Biochemist: The target is the tRNA-binding domain of the phenylalanine--tRNA ligase beta subunit from Porphyromonas gingivalis: RGGLRGLVIGHVLTCEEHPNSDHLHITTVDVGADAPLQIVCGAPNVAAGQKVVVATVGTTLYHGEEEFAIKKSKIRGVESFGMICSEVEIGVGSSNDGTIVLPSDAPVGMPAA

The starting binder is an antibody Fv: VH: QVQLQESGPGLVKPSETLSLTCTVSGFSVSNHLWHWVRQAPGKGLEWLGVIFNSGYSNYNTPFTSRLTISVDTSKNQFSLKLSSVTAADTAVYYCARQGVLLLDHWGQGTLVTVSS VL: EIVLTQSPDFQSVTPKEKVTITCRASQSVSNFLHWYQQKPDQSPKLLIKHTSTLASGIPSRFSGSGSGTDFTLTINSLEAEDAATYYCQQYDLFRITFGQGTKLEIK

The two are predicted to dock like this:
Amino acid sequence: RGGLRGLVIGHVLTCEEHPNSDHLHITTVDVGADAPLQIVCGAPNVAAGQKVVVATVGTTLYHGEEEFAIKKSKIRGVESFGMICSEVEIGVGSSNDGTIVLPSDAPVGMPAA
Amino acid sequence: QVQLQESGPGLVKPSETLSLTCTVSGFSVSNHLWHWVRQAPGKGLEWLGVIFNSGYSNYNTPFTSRLTISVDTSKNQFSLKLSSVTAADTAVYYCARQGVLLLDHWGQGTLVTVSS
Amino acid sequence: EIVLTQSPDFQSVTPKEKVTITCRASQSVSNFLHWYQQKPDQSPKLLIKHTSTLASGIPSRFSGSGSGTDFTLTINSLEAEDAATYYCQQYDLFRITFGQGTKLEIK
Repeated sequence: RGGLRGLVIGHVLTCEEHPNSDHLHITTVDVGADAPLQIVCGAPNVAAGQKVVVATVGTTLYHGEEEFAIKKSKIRGVESFGMICSEVEIGVGSSNDGTIVLPSDAPVGMPAA
Repeated sequence: QVQLQESGPGLVKPSETLSLTCTVSGFSVSNHLWHWVRQAPGKGLEWLGVIFNSGYSNYNTPFTSRLTISVDTSKNQFSLKLSSVTAADTAVYYCARQGVLLLDHWGQGTLVTVSS
Repeated sequence: EIVLTQSPDFQSVTPKEKVTITCRASQSVSNFLHWYQQKPDQSPKLLIKHTSTLASGIPSRFSGSGSGTDFTLTINSLEAEDAATYYCQQYDLFRITFGQGTKLEIK
């Protein structure tokens, strides 16, 4: 399925615990655009310095035949402008244990597909 | 023990460029956001801007034409340049580290006087 | 830009009194409103984070409350060392604004 358009390689610049949750993190992610994106992430392995797969606002993802669009959201009071993806969320594996971590030389801003 | 220390000339002539460096010790400038804040004598705190280790910066609107903030990860430092200064730019300048939506570590501040 | 307006600008206070300082935001900031204490000739120090959580090492006589646009800092039994200027602060997508400050002096 060609539903991986809108996925880009991102660089997690910062990662802090969300003050209103015991397992969410507030991240800022460079995706090769003018400004970094603020993204709230629930993956237990997310950390500053990582190269990750980002679904930006407007991206459509698929779980089987179900589709969902990535939208700007507000998660426990913090705005989120995308999603840091797991293997299951982009259809490349069965793990939803955490975010995909790419090699450190992965090119920020390039398509992840 | 996180420490931030501002350094630079304490006296700058009008129309010249104010230049300051914040040296960070106890952890890396990478993986955090870094801010400059100033305080004119007898006045309140004024946020100047923020820098990311990607090189992206965001400045307070009145300063967008005169302010440059930069980062040097190899020296574990970030810097401020404010061009075309006047007496109104006389202030104590603080560098600070961003925590969770707040500034959790501050330098001790350095007074910069703009005078002929 | 989110404007923070503190009240009062200045207050002369007696030790042991209960002191209340307010901060009003021009737009909702949820619970992401923070307070700093700045003593004369010192840098600001984080006092209360996220409306009501005391920063490390801050005495329990300090408390914060509020939500949305209206926030309060309370000192329940003022000590002499609490003479300082107090600032509220908010954060919006990599931008910070401070309130204008509230100066407390001992009578």

Where do they meet?

Structural biologist: The heavy chain covers target strand residues L13, T14, E16 and T28, plus loop residues P19 and D34 to P36. The light chain shares P19 and T28 and reaches N20, Q38, G77, V78 and F81. Binder residues carry H: or L: for heavy or light, target residues have no prefix, and numbering is sequential along each chain. All structures and effects on binding are computed estimates, untested by experiment.

Biochemist: With the start as our baseline, what do H:G99N, H:V100Y and L:S30Y do?

Structural biologist: Computed binding goes down. In CDR-H3, H:V100 rests against E16 and P19; tyrosine trades that packing for a backbone hydrogen bond to E16, which H:N99 only grazes. L:Y30 gains R76 and G77, while L:F32 loses N20. The lost packing may matter, but no edit is isolated.

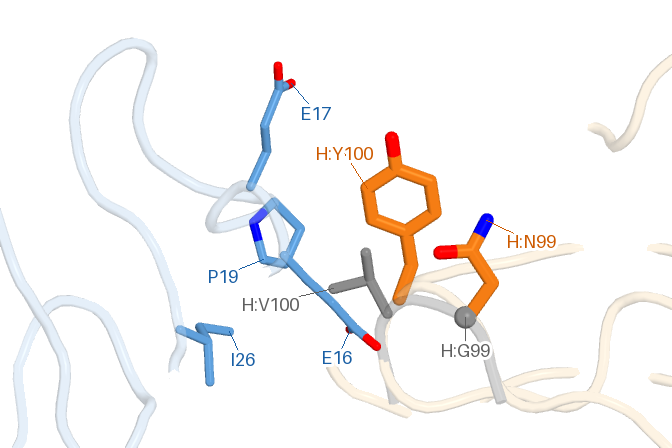
H:V100Y and H:G99N near E16, E17, P19 and I26, with old side chains gray, new ones orange and target residues blue. Throughout, dashed lines are the polar contacts of just the one model drawn; the description keeps to bonds found in a majority of the models.

Biochemist: What about H:V100H, L:Y91T and L:F94L?

Structural biologist: That design is far inferior by the score. The edits replace the valine on E16 and P19, a tyrosine brushing Q38 and a phenylalanine against T28. The antibody cannot be placed reliably, so the cause stays unclear.

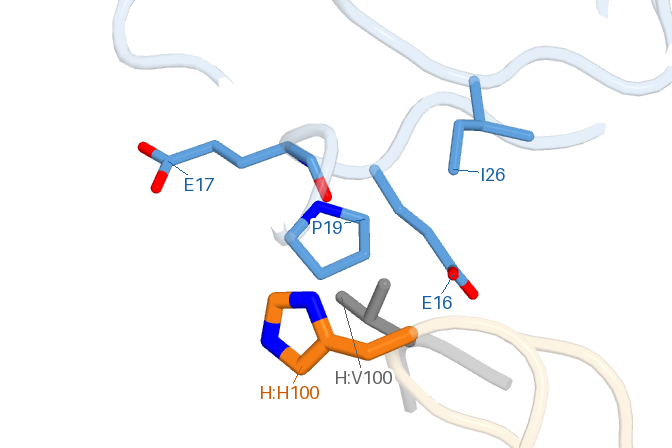
H:V100H beside E16, E17, P19 and I26.

Biochemist: And H:N31E, H:L33F and H:S54R together?

Structural biologist: Computed binding is about level, so the baseline stays. H:F33 keeps T14 and adds T28, H:E31 remains peripheral, and H:R54 gives up serine's contact with L13. L:F94 gains P36, but H:F52 loses T28 and P36, and H:Y56 loses D34. Gains and losses may cancel.

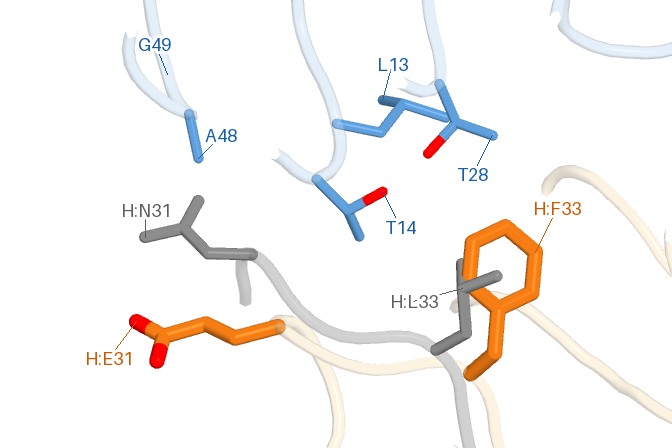
H:L33F and H:N31E with L13, T14, T28 and A48.

Biochemist: How does H:G55R fare?

Structural biologist: By the model, it is much less likely to bind. This CDR-H2 glycine has no stable target contact, and the arginine variant has no dependable pose, so contacts don't explain the drop.

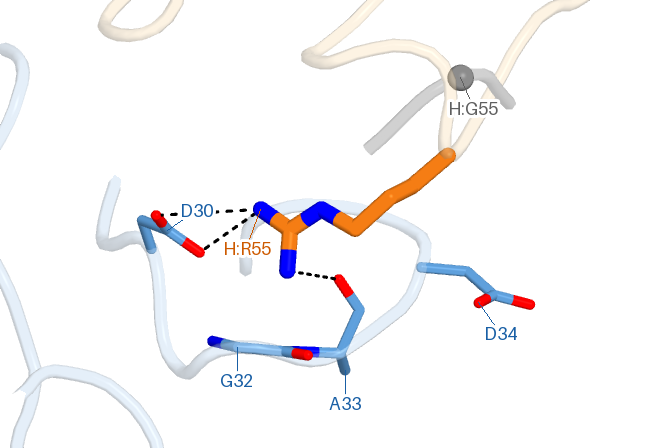
H:G55R near D30, G32, A33 and D34, with the old binder overlaid on the new pose.

Biochemist: What happens with L:N31Q?

Structural biologist: Computed binding goes down slightly. The CDR-L1 asparagine hydrogen-bonds to N20, whereas glutamine finds no lasting partner. Its extra methylene probably puts the amide out of position. L:F32 also loses N20, and H:V100 loses E16.

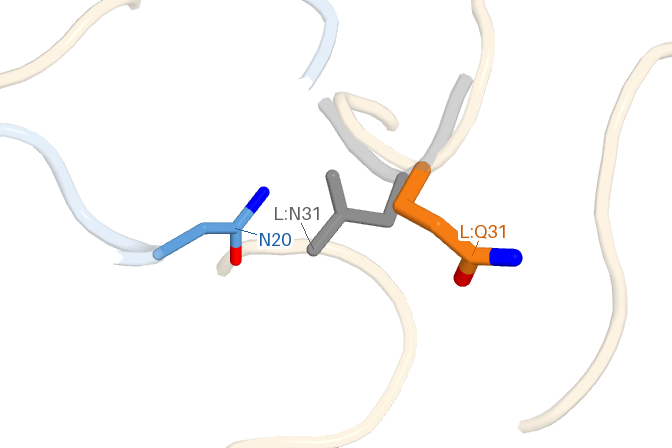
L:N31Q beside N20.

Biochemist: And H:L33F on its own?

Structural biologist: It is superior by the score and becomes the baseline. Leucine at this CDR-H1 position reaches only T14, while phenylalanine spans T14 and T28, plausibly because a broad ring suits their methyl groups. L:F94 gains P36, although H:F52 leaves T28 and P36, and H:S54 leaves L13. The edit's two companions in the earlier trial apparently offset the benefit.

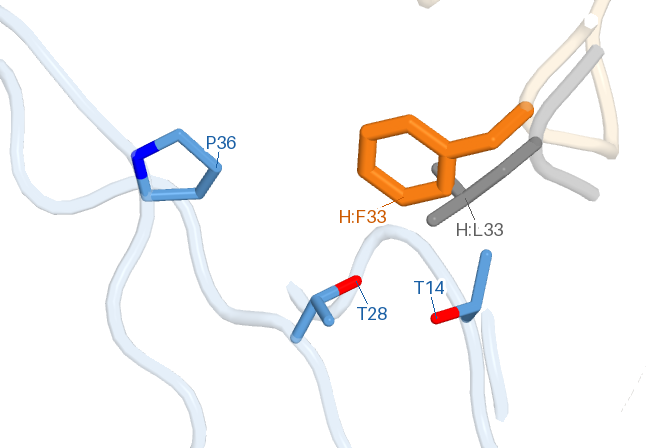
H:L33F with T14, T28 and P36.

Biochemist: What does H:F33I do from there?

Structural biologist: Computed binding probably goes down. Isoleucine keeps T14 but misses T28, and L:F94 loses T28 and P36. H:F52 shifts from L13 to P36, while H:N53 meets L13 and hydrogen-bonds to its backbone. A shorter, branched hydrophobe seems unable to fill the ring's place.

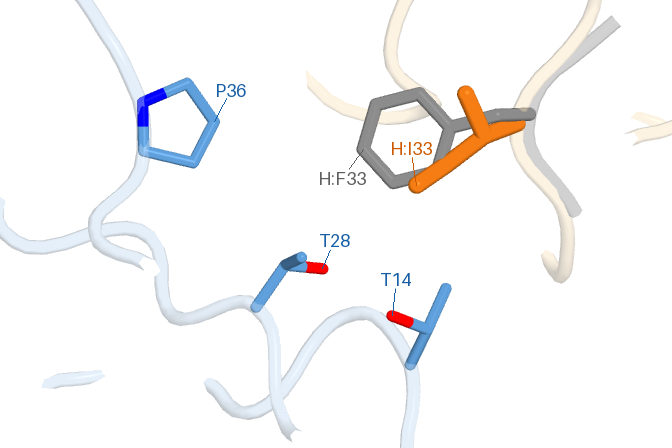
H:F33I with T14, T28 and P36.

Biochemist: How about L:L93H?

Structural biologist: The model makes it far less likely to bind. The CDR-L3 leucine lies against Q38 and F81; with histidine, no trustworthy arrangement emerges. A polar ring may be a poor substitute beside the hydrophobic F81.

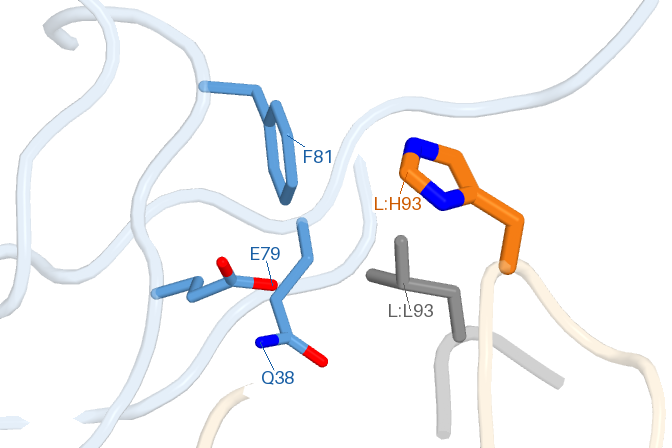
L:L93H near Q38, E79 and F81.

Biochemist: What comes of H:N31L, H:F33H and L:F94W?

Structural biologist: Computed binding falls steeply, leaving the pose uncertain. H:N31 only skims L13 and T14, but the two phenylalanines together cover T14, T28 and P36. Making one polar and the other bulkier could spoil that patch, though this trial cannot apportion blame.

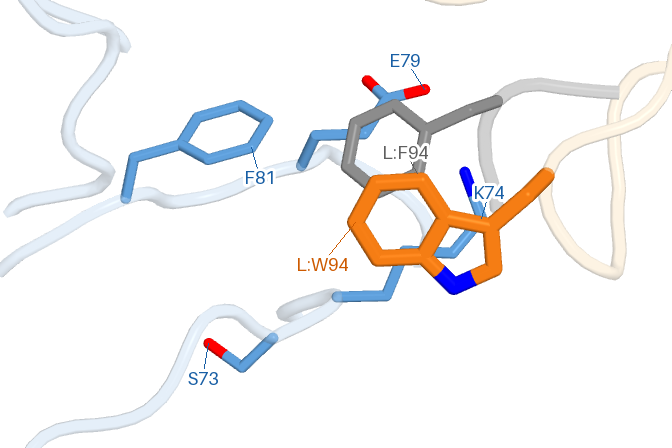
L:F94W near S73, K74, E79 and F81, with the old binder overlaid on the new pose.

Biochemist: And L:F32L?

Structural biologist: Computed binding goes up, and the edit joins H:L33F in the baseline. This CDR-L1 phenylalanine touches P19, G77 and V78, while leucine keeps only V78. A smaller hydrophobe may fit more comfortably there, but the contacts alone don't explain the gain.

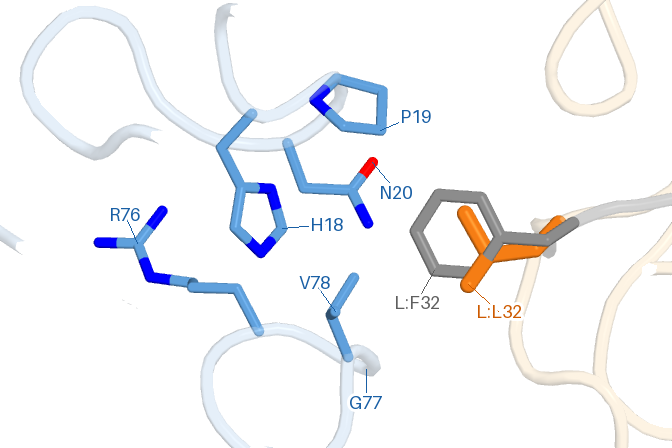
L:F32L among P19, N20, G77 and V78.

Biochemist: What is the effect of L:F94G?

Structural biologist: The result is greatly inferior by the score, with no settled placement. Glycine removes the ring lying on T28 and P36, presumably leaving a gap and making CDR-L3 more flexible.

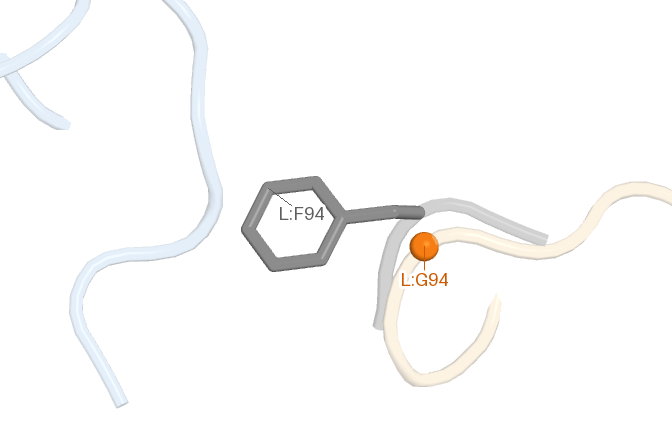
L:F94G, with the old binder overlaid on the new pose and no target residue close enough to draw.

Biochemist: How do H:F52I, L:L93H and L:F94L do?

Structural biologist: Binding is far less likely, by the model. The original side chains cover L13 and T14, Q38 and F81, and T28 and P36, respectively; their replacements cannot be located confidently. L:L93H alone gives a similar drop, so the other two cannot be judged here.

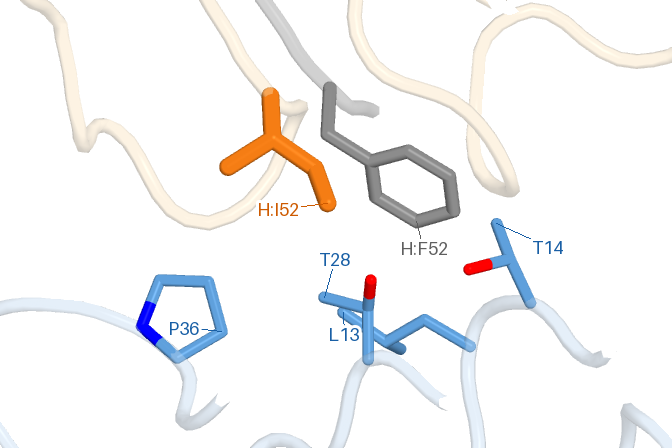
H:F52I with L13, T14, T28 and P36.

Biochemist: What about L:H50L?

Structural biologist: It lowers computed binding. Either side chain at this CDR-L2 position sits against P19, but L:N31 loses its hydrogen bond to N20, and L:S30 swaps its packing and hydrogen bond at the G77 backbone for a bond to K74. H:Y56 gains D34 and H:L101 gains V78, apparently without compensating. Histidine may help keep CDR-L1 aligned.

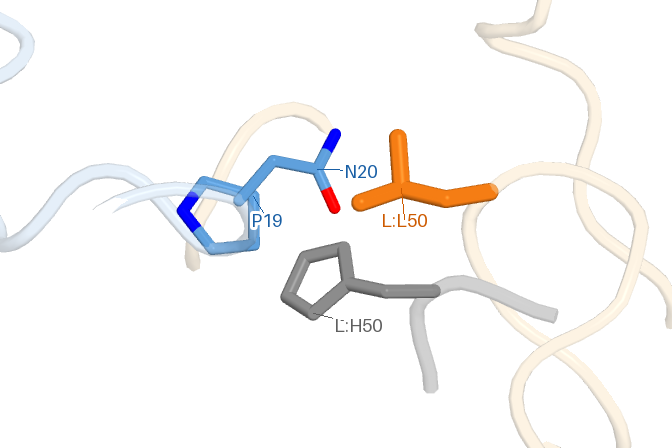
L:H50L beside P19 and N20.

Biochemist: And H:N31E by itself?

Structural biologist: By the score, little changes, and the baseline stays. Both residues merely brush T14, which may explain why a charge is tolerated. Elsewhere, H:Y56 picks up D34 and L:S30 hydrogen-bonds to K74, with no evident benefit.

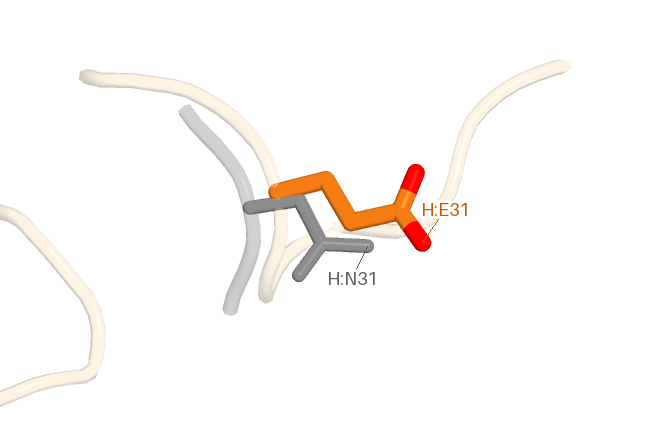
H:N31E, with no target residue near enough to show.

Biochemist: How does H:F33H fare alone?

Structural biologist: It is far inferior by the score. Phenylalanine bridges T14 and T28, whereas the histidine variant cannot be positioned with any certainty. Histidine is aromatic too, but smaller and more polar; taken with the leucine and isoleucine variants, this suggests the spot needs both breadth and a nonpolar surface.

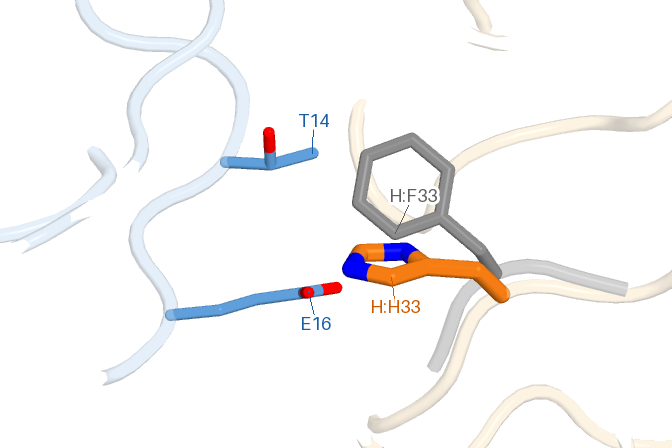
H:F33H near T14 and E16, with the old binder overlaid on the new pose.

Biochemist: What do H:N31E, H:S54R and H:G55R do together?

Structural biologist: Computed binding goes up, and all three enter the baseline. H:E31 stays at the margin, and H:R54 loses serine's faint touch on L13. Where glycine has no steady partner, H:R55 lies against H11, hydrogen-bonds to it and forms a salt bridge with D30.

A long, positive side chain plausibly suits that pair, but it cannot take sole credit, since H:G55R alone sharply lowers computed binding in the starting design. Its value seems to depend on the accompanying edits, on H:L33F and L:F32L, or on both.

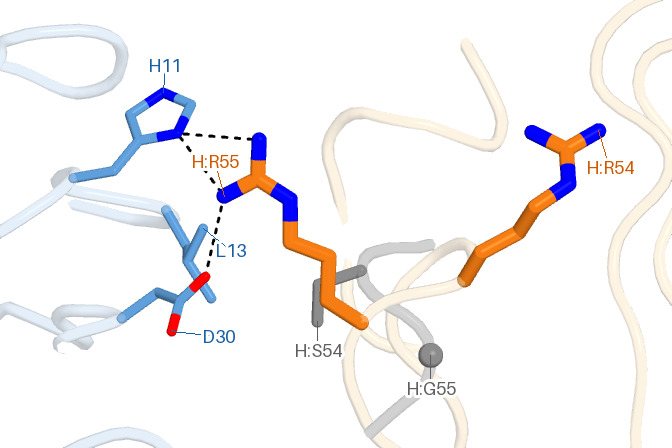
H:G55R and H:S54R with H11, L13 and D30.

Biochemist: Which design is best overall?

Structural biologist: The one carrying H:N31E, H:L33F, H:S54R, H:G55R and L:F32L. It is far superior to the start by the score, with moderate confidence in its predicted interface.

Its sequence is: VH: QVQLQESGPGLVKPSETLSLTCTVSGFSVSEHFWHWVRQAPGKGLEWLGVIFNRRYSNYNTPFTSRLTISVDTSKNQFSLKLSSVTAADTAVYYCARQGVLLLDHWGQGTLVTVSS VL: EIVLTQSPDFQSVTPKEKVTITCRASQSVSNLLHWYQQKPDQSPKLLIKHTSTLASGIPSRFSGSGSGTDFTLTINSLEAEDAATYYCQQYDLFRITFGQGTKLEIK

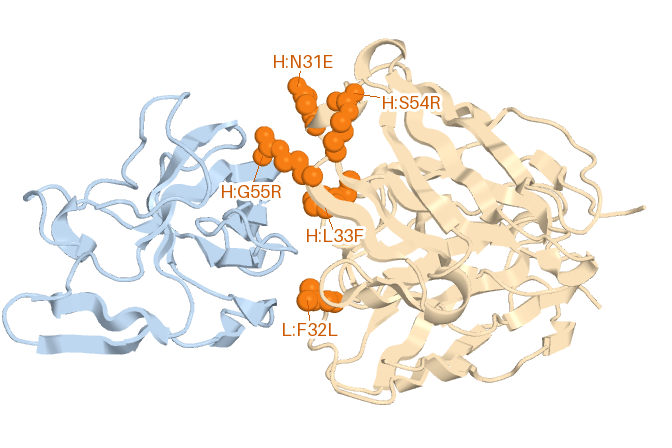
The whole final complex, with the target pale blue, the binder pale orange and the side chains that differ from the start as orange spheres.

Biochemist: So what does this target want from a binder?

Structural biologist: The predictions favor nonpolar rings at the center, H:F33 across T14 and T28 and L:F94 on T28 and P36, flanked by H:F52 on L13 and T14 and H:Y56 on A35 and P36. They prefer leucines at L:32 and L:93, against V78 and F81.

Around that core, they favor the short amide of L:N31 for N20, histidine at L:50 beside P19 and, in the final design's context, arginine at H:55 for H11 and D30. H:V100 on E16 and L:S30 on G77 also stay, though neither is varied alone.

The predictions argue against histidine at H:33 or L:93, stripping the ring from L:94, leucine at L:50 and, more mildly, lengthening L:N31.